The starting design is a nanobody, modelled with all three CDR loops and part of its framework against a putative pterin-4-alpha-carbinolamine dehydratase from Neptunomonas. All structures and outcomes here are computed predictions, not laboratory measurements.

Target: MSLEQKTCEACRADAPRVEGDALLHYLEQVSQWTLIDESTEAKISRVYTFADFATAWSFVDKVAALAEAEDHHPKLILEWGKVEVCWWTHKITGLHQNDFICAAKTDRIFAQSTDTES

Starting nanobody: QVKLQESGGGLVQPGESLTLSCAVSVRLDGRNLLGWYRQAPGKQREMVASILYSGRAYYLDSVKGRFTVSRDNTKNTVKLQMNSLKPEDTAIYYCNALIREGGRNHFYWGQGTQVTVSS

Folding the sequences together gives this model.
Amino acid sequence: MSLEQKTCEACRADAPRVEGDALLHYLEQVSQWTLIDESTEAKISRVYTFADFATAWSFVDKVAALAEAEDHHPKLILEWGKVEVCWWTHKITGLHQNDFICAAKTDRIFAQSTDTES
Amino acid sequence: QVKLQESGGGLVQPGESLTLSCAVSVRLDGRNLLGWYRQAPGKQREMVASILYSGRAYYLDSVKGRFTVSRDNTKNTVKLQMNSLKPEDTAIYYCNALIREGGRNHFYWGQGTQVTVSS
């Protein structure tokens, strides 16, 4: 079952972080996402580009709907023609499988957006 | 082209220590995942240790407490301190790095350095 086909699960405060070989394996699957570890929490981030603000906003709306459906919420930064999406799990101060599931679903949302624009 | 070069392998007696070093040809930052894998004859390659920019480290259970991974982001190096070596630690040790290029994660491997712990 690919990442985008999975459903996020509730994360306990004592859940193990995604680390080691598992982290490498997930980063291979979401290869356009950047690992960010410049503070106390590891995160993954991707910047998406769009033709204008309205198109970027529509994408943000779809990602927000995903977040509500999965009960797992990202940081979203919306600018003219650009959206940055950042996933991490604050409860464990790092990365959980849910972050990678949501990253893959975010990529799918973007791919579907570009297909309708062309 | 990104290059990884390991050094510090060799032949040792059980209980002795070795330090492996890996030089990385590009600048390291918080977007890199660095680590060490090993492969013994007839076995699959396994991750021994990995380290994040913050210094947070992961270890294979069988080496935890004996091995220490560290990174020097100014010298672009990652090291593996191996203490209390055992014959089962005998393997080729590979440096591994996740480096971003062209908006994608790419994974690089060194050529490996042999560690032999005589029985």
């Amino acid at each position: 079952m690919s990442l985008e086909q999975k459903t996020c699960e509730a994360c306990r405060a004592d859940a193990p972080r995604v680390e080691g070989d598992a982290l490498l394996h997930y980063l291979e699957q979401v290869s356009q996402w950047t690992l960010i570890d410049e503070s106390t929490e590891a995160k993954i981030s991707r910047v998406y580009t769009f033709a204008d603000f309205a198109t970027a906003w529509s994408f943000v709306d779809k990602v927000a709907a995903l977040a509500e459906a999965e009960d797992h919420h990202p940081k979203l930064i919306l600018e003219w023609g650009k959206v940055e999406v950042c996933w991490w799990t604050h409860k464990i101060t790092g990365l959980h499988q849910n972050d990678f599931i949501c990253a893959a679903k975010t990529d799918r949302i973007f791919a579907q957006s570009t297909d309708t624009e062309s | 082209q990104v290059k990884l070069q390991e050094s510090g392998g060799g032949l040792v007696q059980p209980g002795e220590s070795l330090t492996l070093s890996c030089a990385v040809s590009v600048r390291l930052d918080g977007r890199n995942l660095l680590g060490w894998y090993r492969q013994a004859p007839g076995k699959q390659r396994e991750m021994v240790a990995s380290i994040l920019y913050s210094g947070r480290a992961y270890y294979l259970d069988s080496v935890k407490g004996r091995f220490t991974v560290s990174r020097d982001n100014t010298k672009n190096t990652v090291k593996l301190q191996m203490n209390s070596l055992k014959p089962e630690d005998t393997a080729i040790y590979y440096c591994n790095a996740l480096i971003r290029e062209g908006g994608r994660n790419h994974f690089y491997w060194g050529q490996g350095t042999q560690v032999t712990v005589s029985s």

Numbering is sequential along each chain, and mutations are always in the binder. CDR1 and the framework cover a target helix bearing Leu23 and Leu24. CDR2 meets the target's Asp37 loop, while CDR3 runs from that helix to target residues Ser31 through Thr34.

Problem: What does N32S/L52W/F107Y do to the starting design?

Solution: It underperforms badly in silico, with no reliable pose. Binder Leu52 lay against target Asp37, where tryptophan may be too bulky, but no mutation can be singled out.

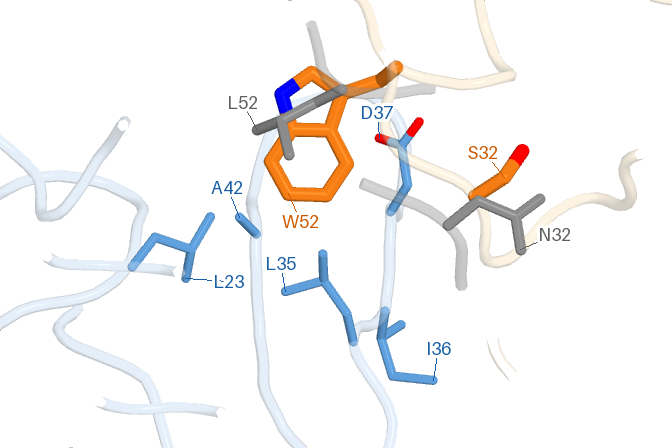
L52W and N32S near target Leu35 and Asp37, with old side chains gray, new ones orange and target residues blue. Here and below, any dashes link polar atoms that lie close in one sampled model; only those that persist from model to model count as bonds in the text.

Problem: How does R56F/L98S/G103T/F107W fare?

Solution: It comes out far behind in the prediction and cannot be placed confidently. Binder Leu98 covered target Leu27, so a small, polar serine plausibly gives up hydrophobic contact.

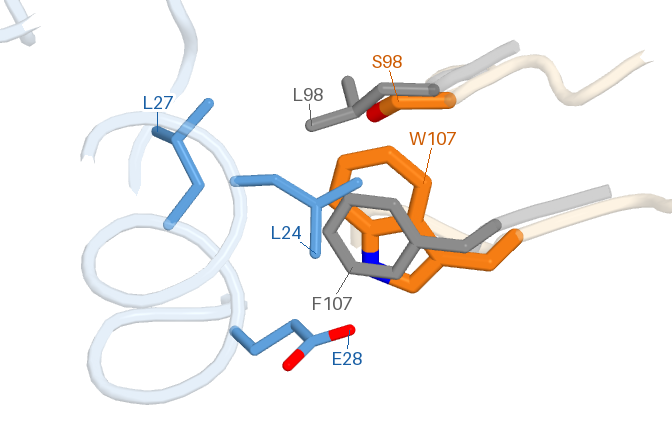
F107W and L98S near target Leu24, Leu27 and Glu28.

Problem: What about the hydrophobic substitutions G30I/R31I/R100L?

Solution: They are predicted to be severely damaging, leaving the pose uncertain. Leucine cannot reproduce binder Arg100's side-chain hydrogen bonding to target Trp33 and Thr34, though the CDR1 changes may matter too.

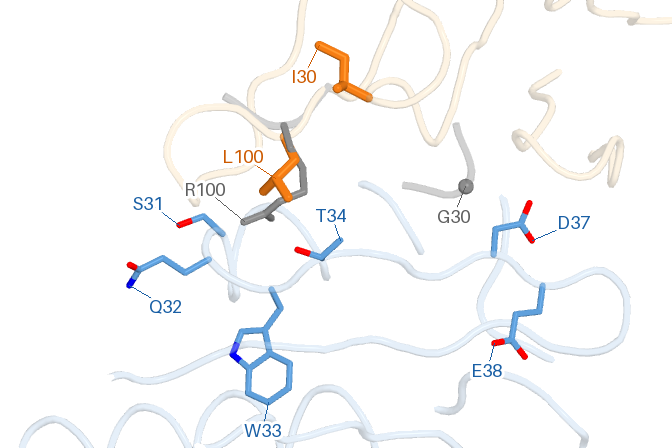
R100L and G30I near target Trp33, Thr34 and Asp37.

Problem: What follows from S54A/G103H/F107G?

Solution: Predicted affinity is lower. Ala54 keeps the backbone hydrogen bond to target Asp37 but loses the hydroxyl's, and Gly107 no longer covers target Leu24 and Glu28. Either loss could contribute.

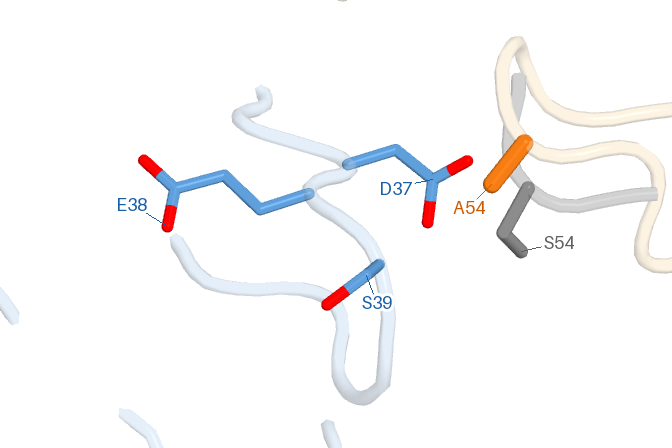
S54A beside target Asp37, Glu38 and Ser39.

Problem: How does L33I/Y58H/F107L compare?

Solution: It outperforms the start in silico and becomes the best design so far. Branched Ile33 adds target Leu35 to its contacts with Leu23 and Leu24, while His58 and Leu107 keep their predecessors' partners. Binder Arg56 gains a salt bridge to target Asp37. Better hydrophobic fit and charge pairing may both help.

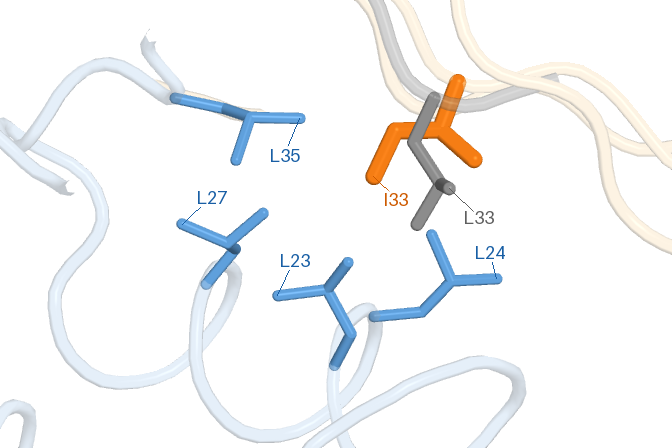
L33I among target Leu23, Leu24, Leu27 and Leu35.

Problem: What happens when R56S/H58Q/R104T is added?

Solution: The mutant comes out behind in the prediction. Ser56 forfeits that salt bridge, and Thr104 loses arginine's hydrogen bond to target Ser31. A new hydrogen bond from Gln58 to target Glu19 apparently cannot compensate.

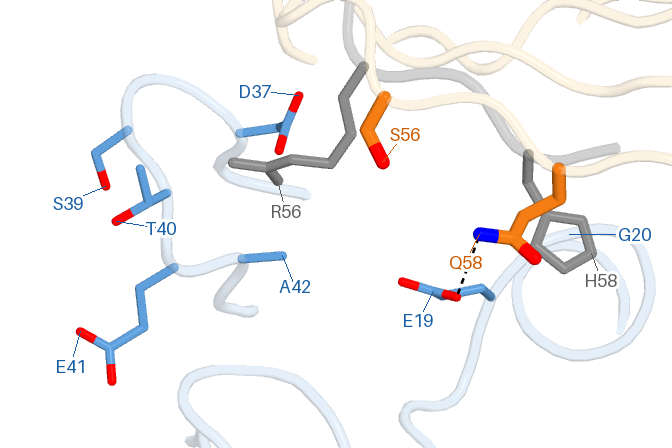
R56S and H58Q near target Glu19, Gly20 and Asp37.

Problem: What of I33L/R100L/L107F, which includes two reversions?

Solution: It underperforms the best design so far in silico. Leu33 gives up target Leu35, and Leu100 touches target Thr34 without arginine's hydrogen bonds. Both undoing earlier changes and losing those bonds could explain the drop.

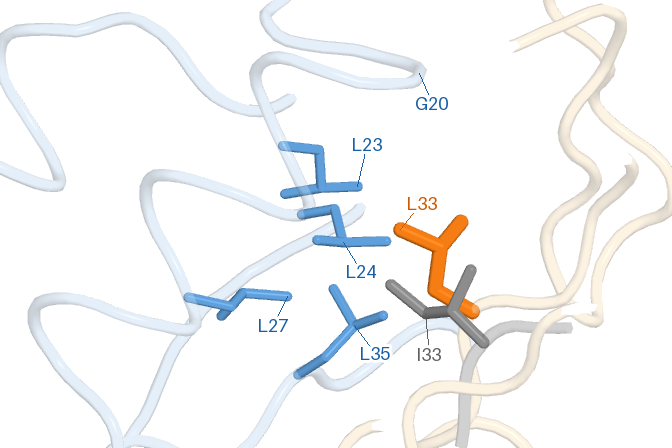
I33L near target Leu23, Leu24 and Leu35.

Problem: Where does L52A/N96W/R104Y land?

Solution: Predicted affinity is much lower. Short Ala52 loses target Leu35, and Tyr104 loses the hydrogen bond to target Ser31. Trp96 reaches target Leu24, but binder Ile33 and Tyr37 leave it, suggesting that the large ring displaces them.

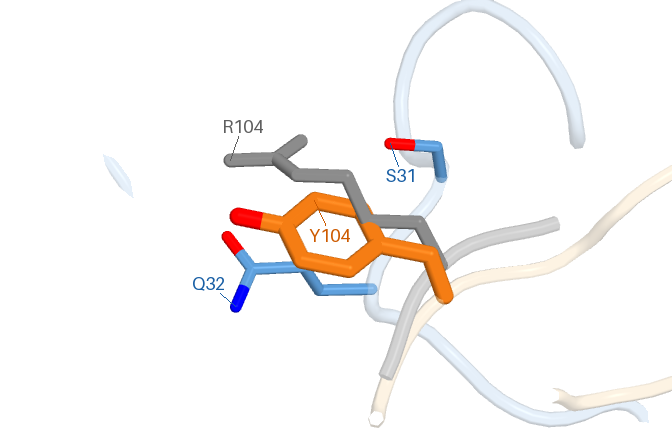
R104Y beside target Ser31 and Gln32.

Problem: What is the effect of R56S/R104Q/N105L?

Solution: The mutant falls far behind in the prediction. Binder Asn105 hydrogen-bonded to the backbone of target Leu27, Ser31 and Trp33, whereas leucine, lacking the amide, merely rests there. Ser56 and Gln104 also surrender their arginines' polar contacts.

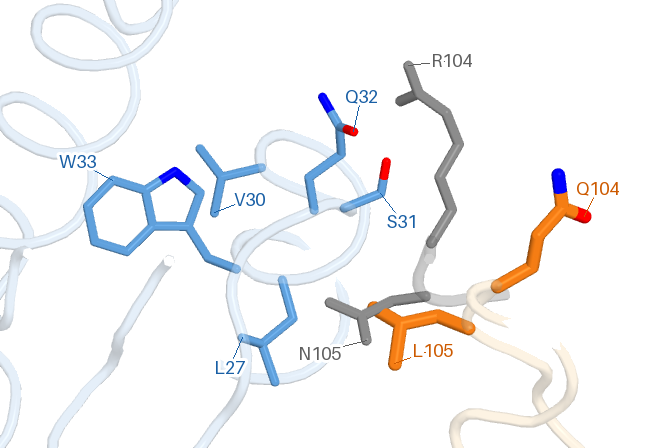
N105L and R104Q near target Leu27, Ser31 and Trp33.

Problem: How is R31Y/S54Y/L107R received?

Solution: It is predicted to be tolerated, with about the same result, and is not carried forward. Tyr31 still meets target Thr34. Arg107 adds a salt bridge to target Glu28, perhaps offsetting Tyr54's lost hydrogen bonds to target Asp37.

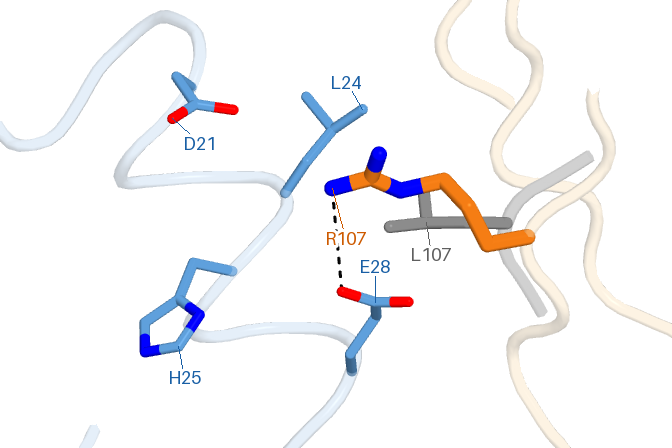
L107R beside target Leu24 and Glu28.

Problem: What does G30R/H58Y/R100F bring?

Solution: This set is predicted to be advantageous and becomes the best design so far. Phe100 trades hydrogen bonds for contact with target Gln32 and Thr34, where a flat ring may fit better than leucine did. Arg30 only grazes the target, and the restored Tyr58 rests on target Gly20. Individual contributions remain unclear.

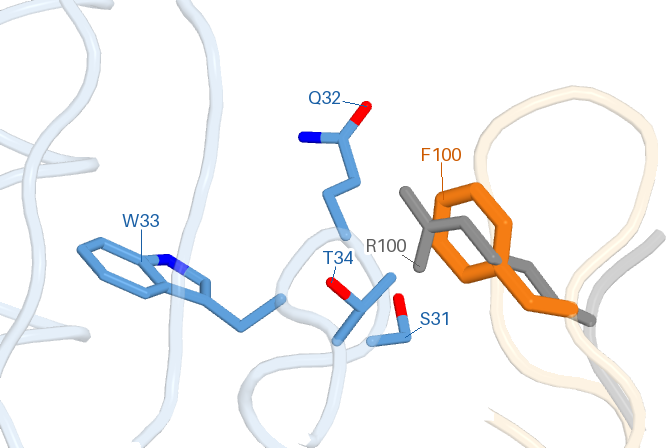
R100F beside target Gln32, Trp33 and Thr34.

Problem: From there, how does S50D/L52F/F100Y/L107V do?

Solution: It underperforms by a wide margin in silico. Phe52 adds target Leu23, Val107 adds target Leu24, and Tyr100 keeps the same partners, so their contacts do not explain it. Asp50 may bring unwelcome negative charge to an acidic surface.

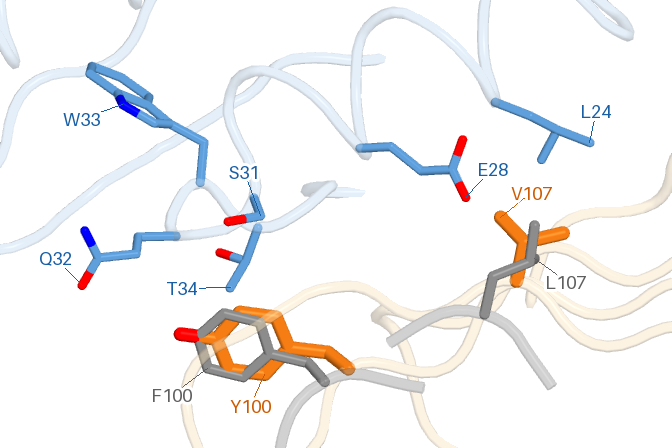
F100Y and L107V near target Leu24, Glu28, Gln32 and Thr34.

Problem: What comes of Y53G/L98I/N105S?

Solution: Predicted affinity drops sharply. Ile98 keeps leucine's contacts, and Gly53 loses only a marginal one. Ser105 retains the backbone-to-backbone bond with target Ser31 but loses the amide's hydrogen bonds, probably because it is too short.

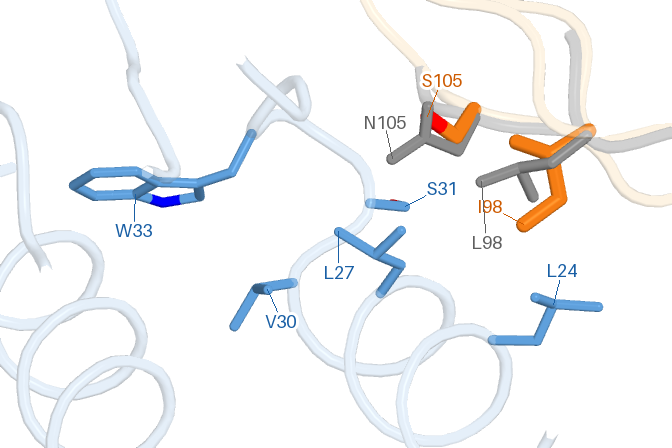
N105S and L98I near target Leu24, Leu27, Ser31 and Trp33.

Problem: How does R30A/I33L/S54M/L98I turn out?

Solution: It comes out ahead in the prediction and is now the best design so far. Ala30 and binder Tyr53 gain backbone hydrogen bonds to target Asp37, while Met54 trades serine's hydroxyl bond for contact with target Asp37 and Glu38. Leu33 picks up target Leu27 as Ile98 leaves it. A closer fit around Asp37 may explain the gain.

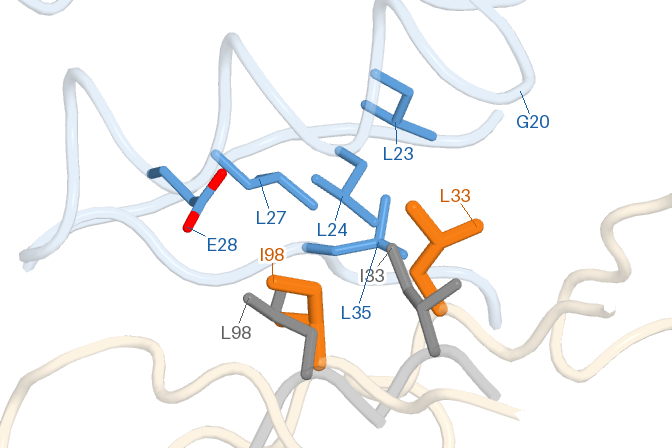
I33L and L98I near target Leu23, Leu24 and Leu27.

Problem: What does S50D/L52H/Y58K do to that design?

Solution: The combination is predicted to be very damaging. His52 hydrogen-bonds to target Leu35's backbone and Lys58 pairs with target Asp37. However, position 58 leaves target Glu19 and Gly20, Ala30 leaves target Asp37, and Asp50 finds no steady partner. The new bonds seem to cost the established fit.

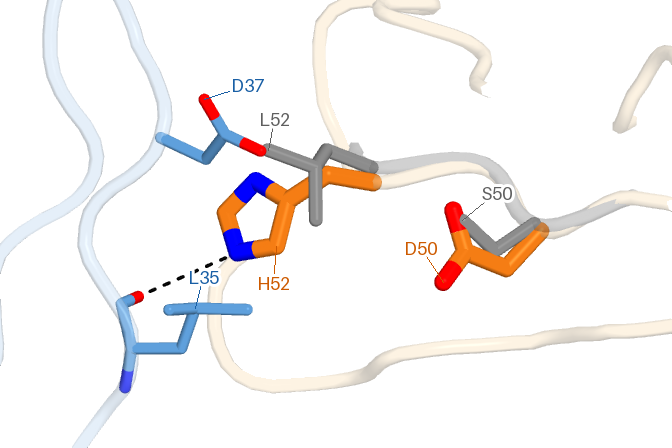
L52H and S50D near target Leu35 and Asp37, with the old binder laid onto the new pose.

Problem: And A30M/Y58R/N105R?

Solution: This mutant lands far behind in the prediction. Met30 reaches target Ile36 and Glu38, while Arg58 loses target Gly20. Arg105 keeps the bond to target Leu27 but loses the side-chain bonds to Ser31 and Trp33, suggesting that this site needs asparagine's compact geometry.

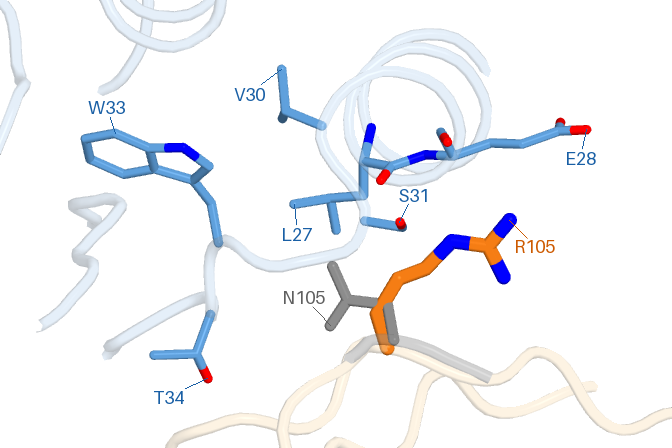
N105R near target Leu27, Glu28, Ser31 and Trp33.

Problem: What results from R31Y/M54S/F100L/N105I?

Solution: Predicted affinity is far lower, and no dependable pose emerges. The mutant removes both the Phe100 ring that covered target Gln32 through Thr34 and the Asn105 amide, so CDR3 may lose its hold.

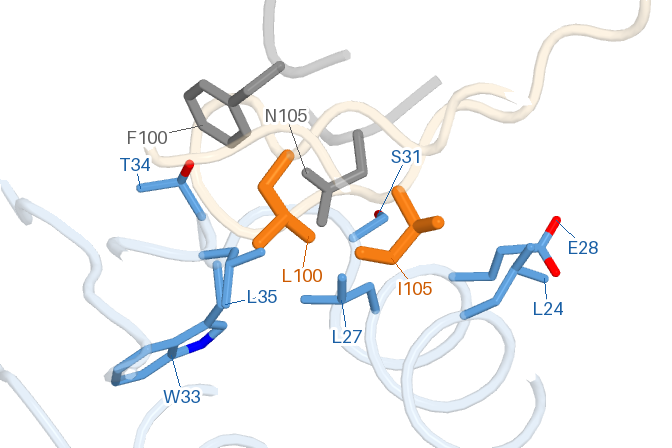
N105I and F100L near target Leu27, Ser31, Trp33 and Thr34, with the mutant laid onto the earlier design's pose.

The best design overall carries G30A/S54M/L98I/R100F/F107L relative to the start. It far outperforms the start in silico, with a confidently predicted interface.

Final nanobody: QVKLQESGGGLVQPGESLTLSCAVSVRLDARNLLGWYRQAPGKQREMVASILYMGRAYYLDSVKGRFTVSRDNTKNTVKLQMNSLKPEDTAIYYCNAIIFEGGRNHLYWGQGTQVTVSS

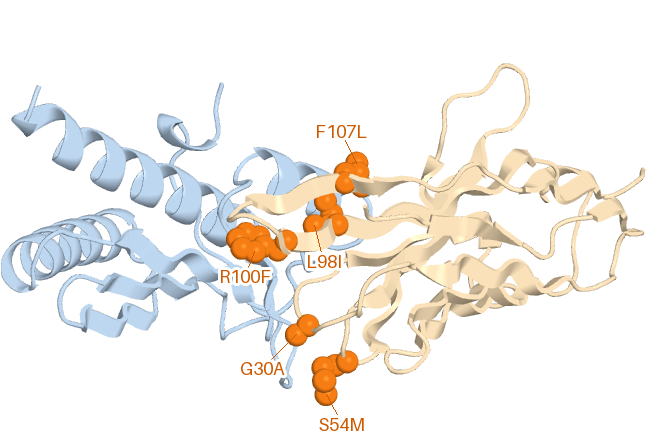
The whole final complex, with the target pale blue, the binder pale orange and side chains that differ from the start as orange spheres.

What does this target want? Since mutations always came in groups, each preference is an inference. The predictions favor Asn105, whose amide bonds to the target backbone, flanked by Arg104 at target Ser31 and phenylalanine at 100 over target Gln32 through Thr34. They favor leucine or isoleucine at binder positions 33 and 98 and leucine at 107 against the leucine-rich helix, alongside framework Tyr37, which bonds to target Asp21. Around target Asp37, they favor backbone hydrogen bonds from Ala30, Tyr53 and Met54, with Leu52 and Arg56 retained and a ring at 58 over target Gly20.

The predictions argue against replacing Asn105, Leu52 or Arg56, and against aspartate at 50 or leucine at 100. Every mutant with one of those changes fell behind, even when it formed new contacts.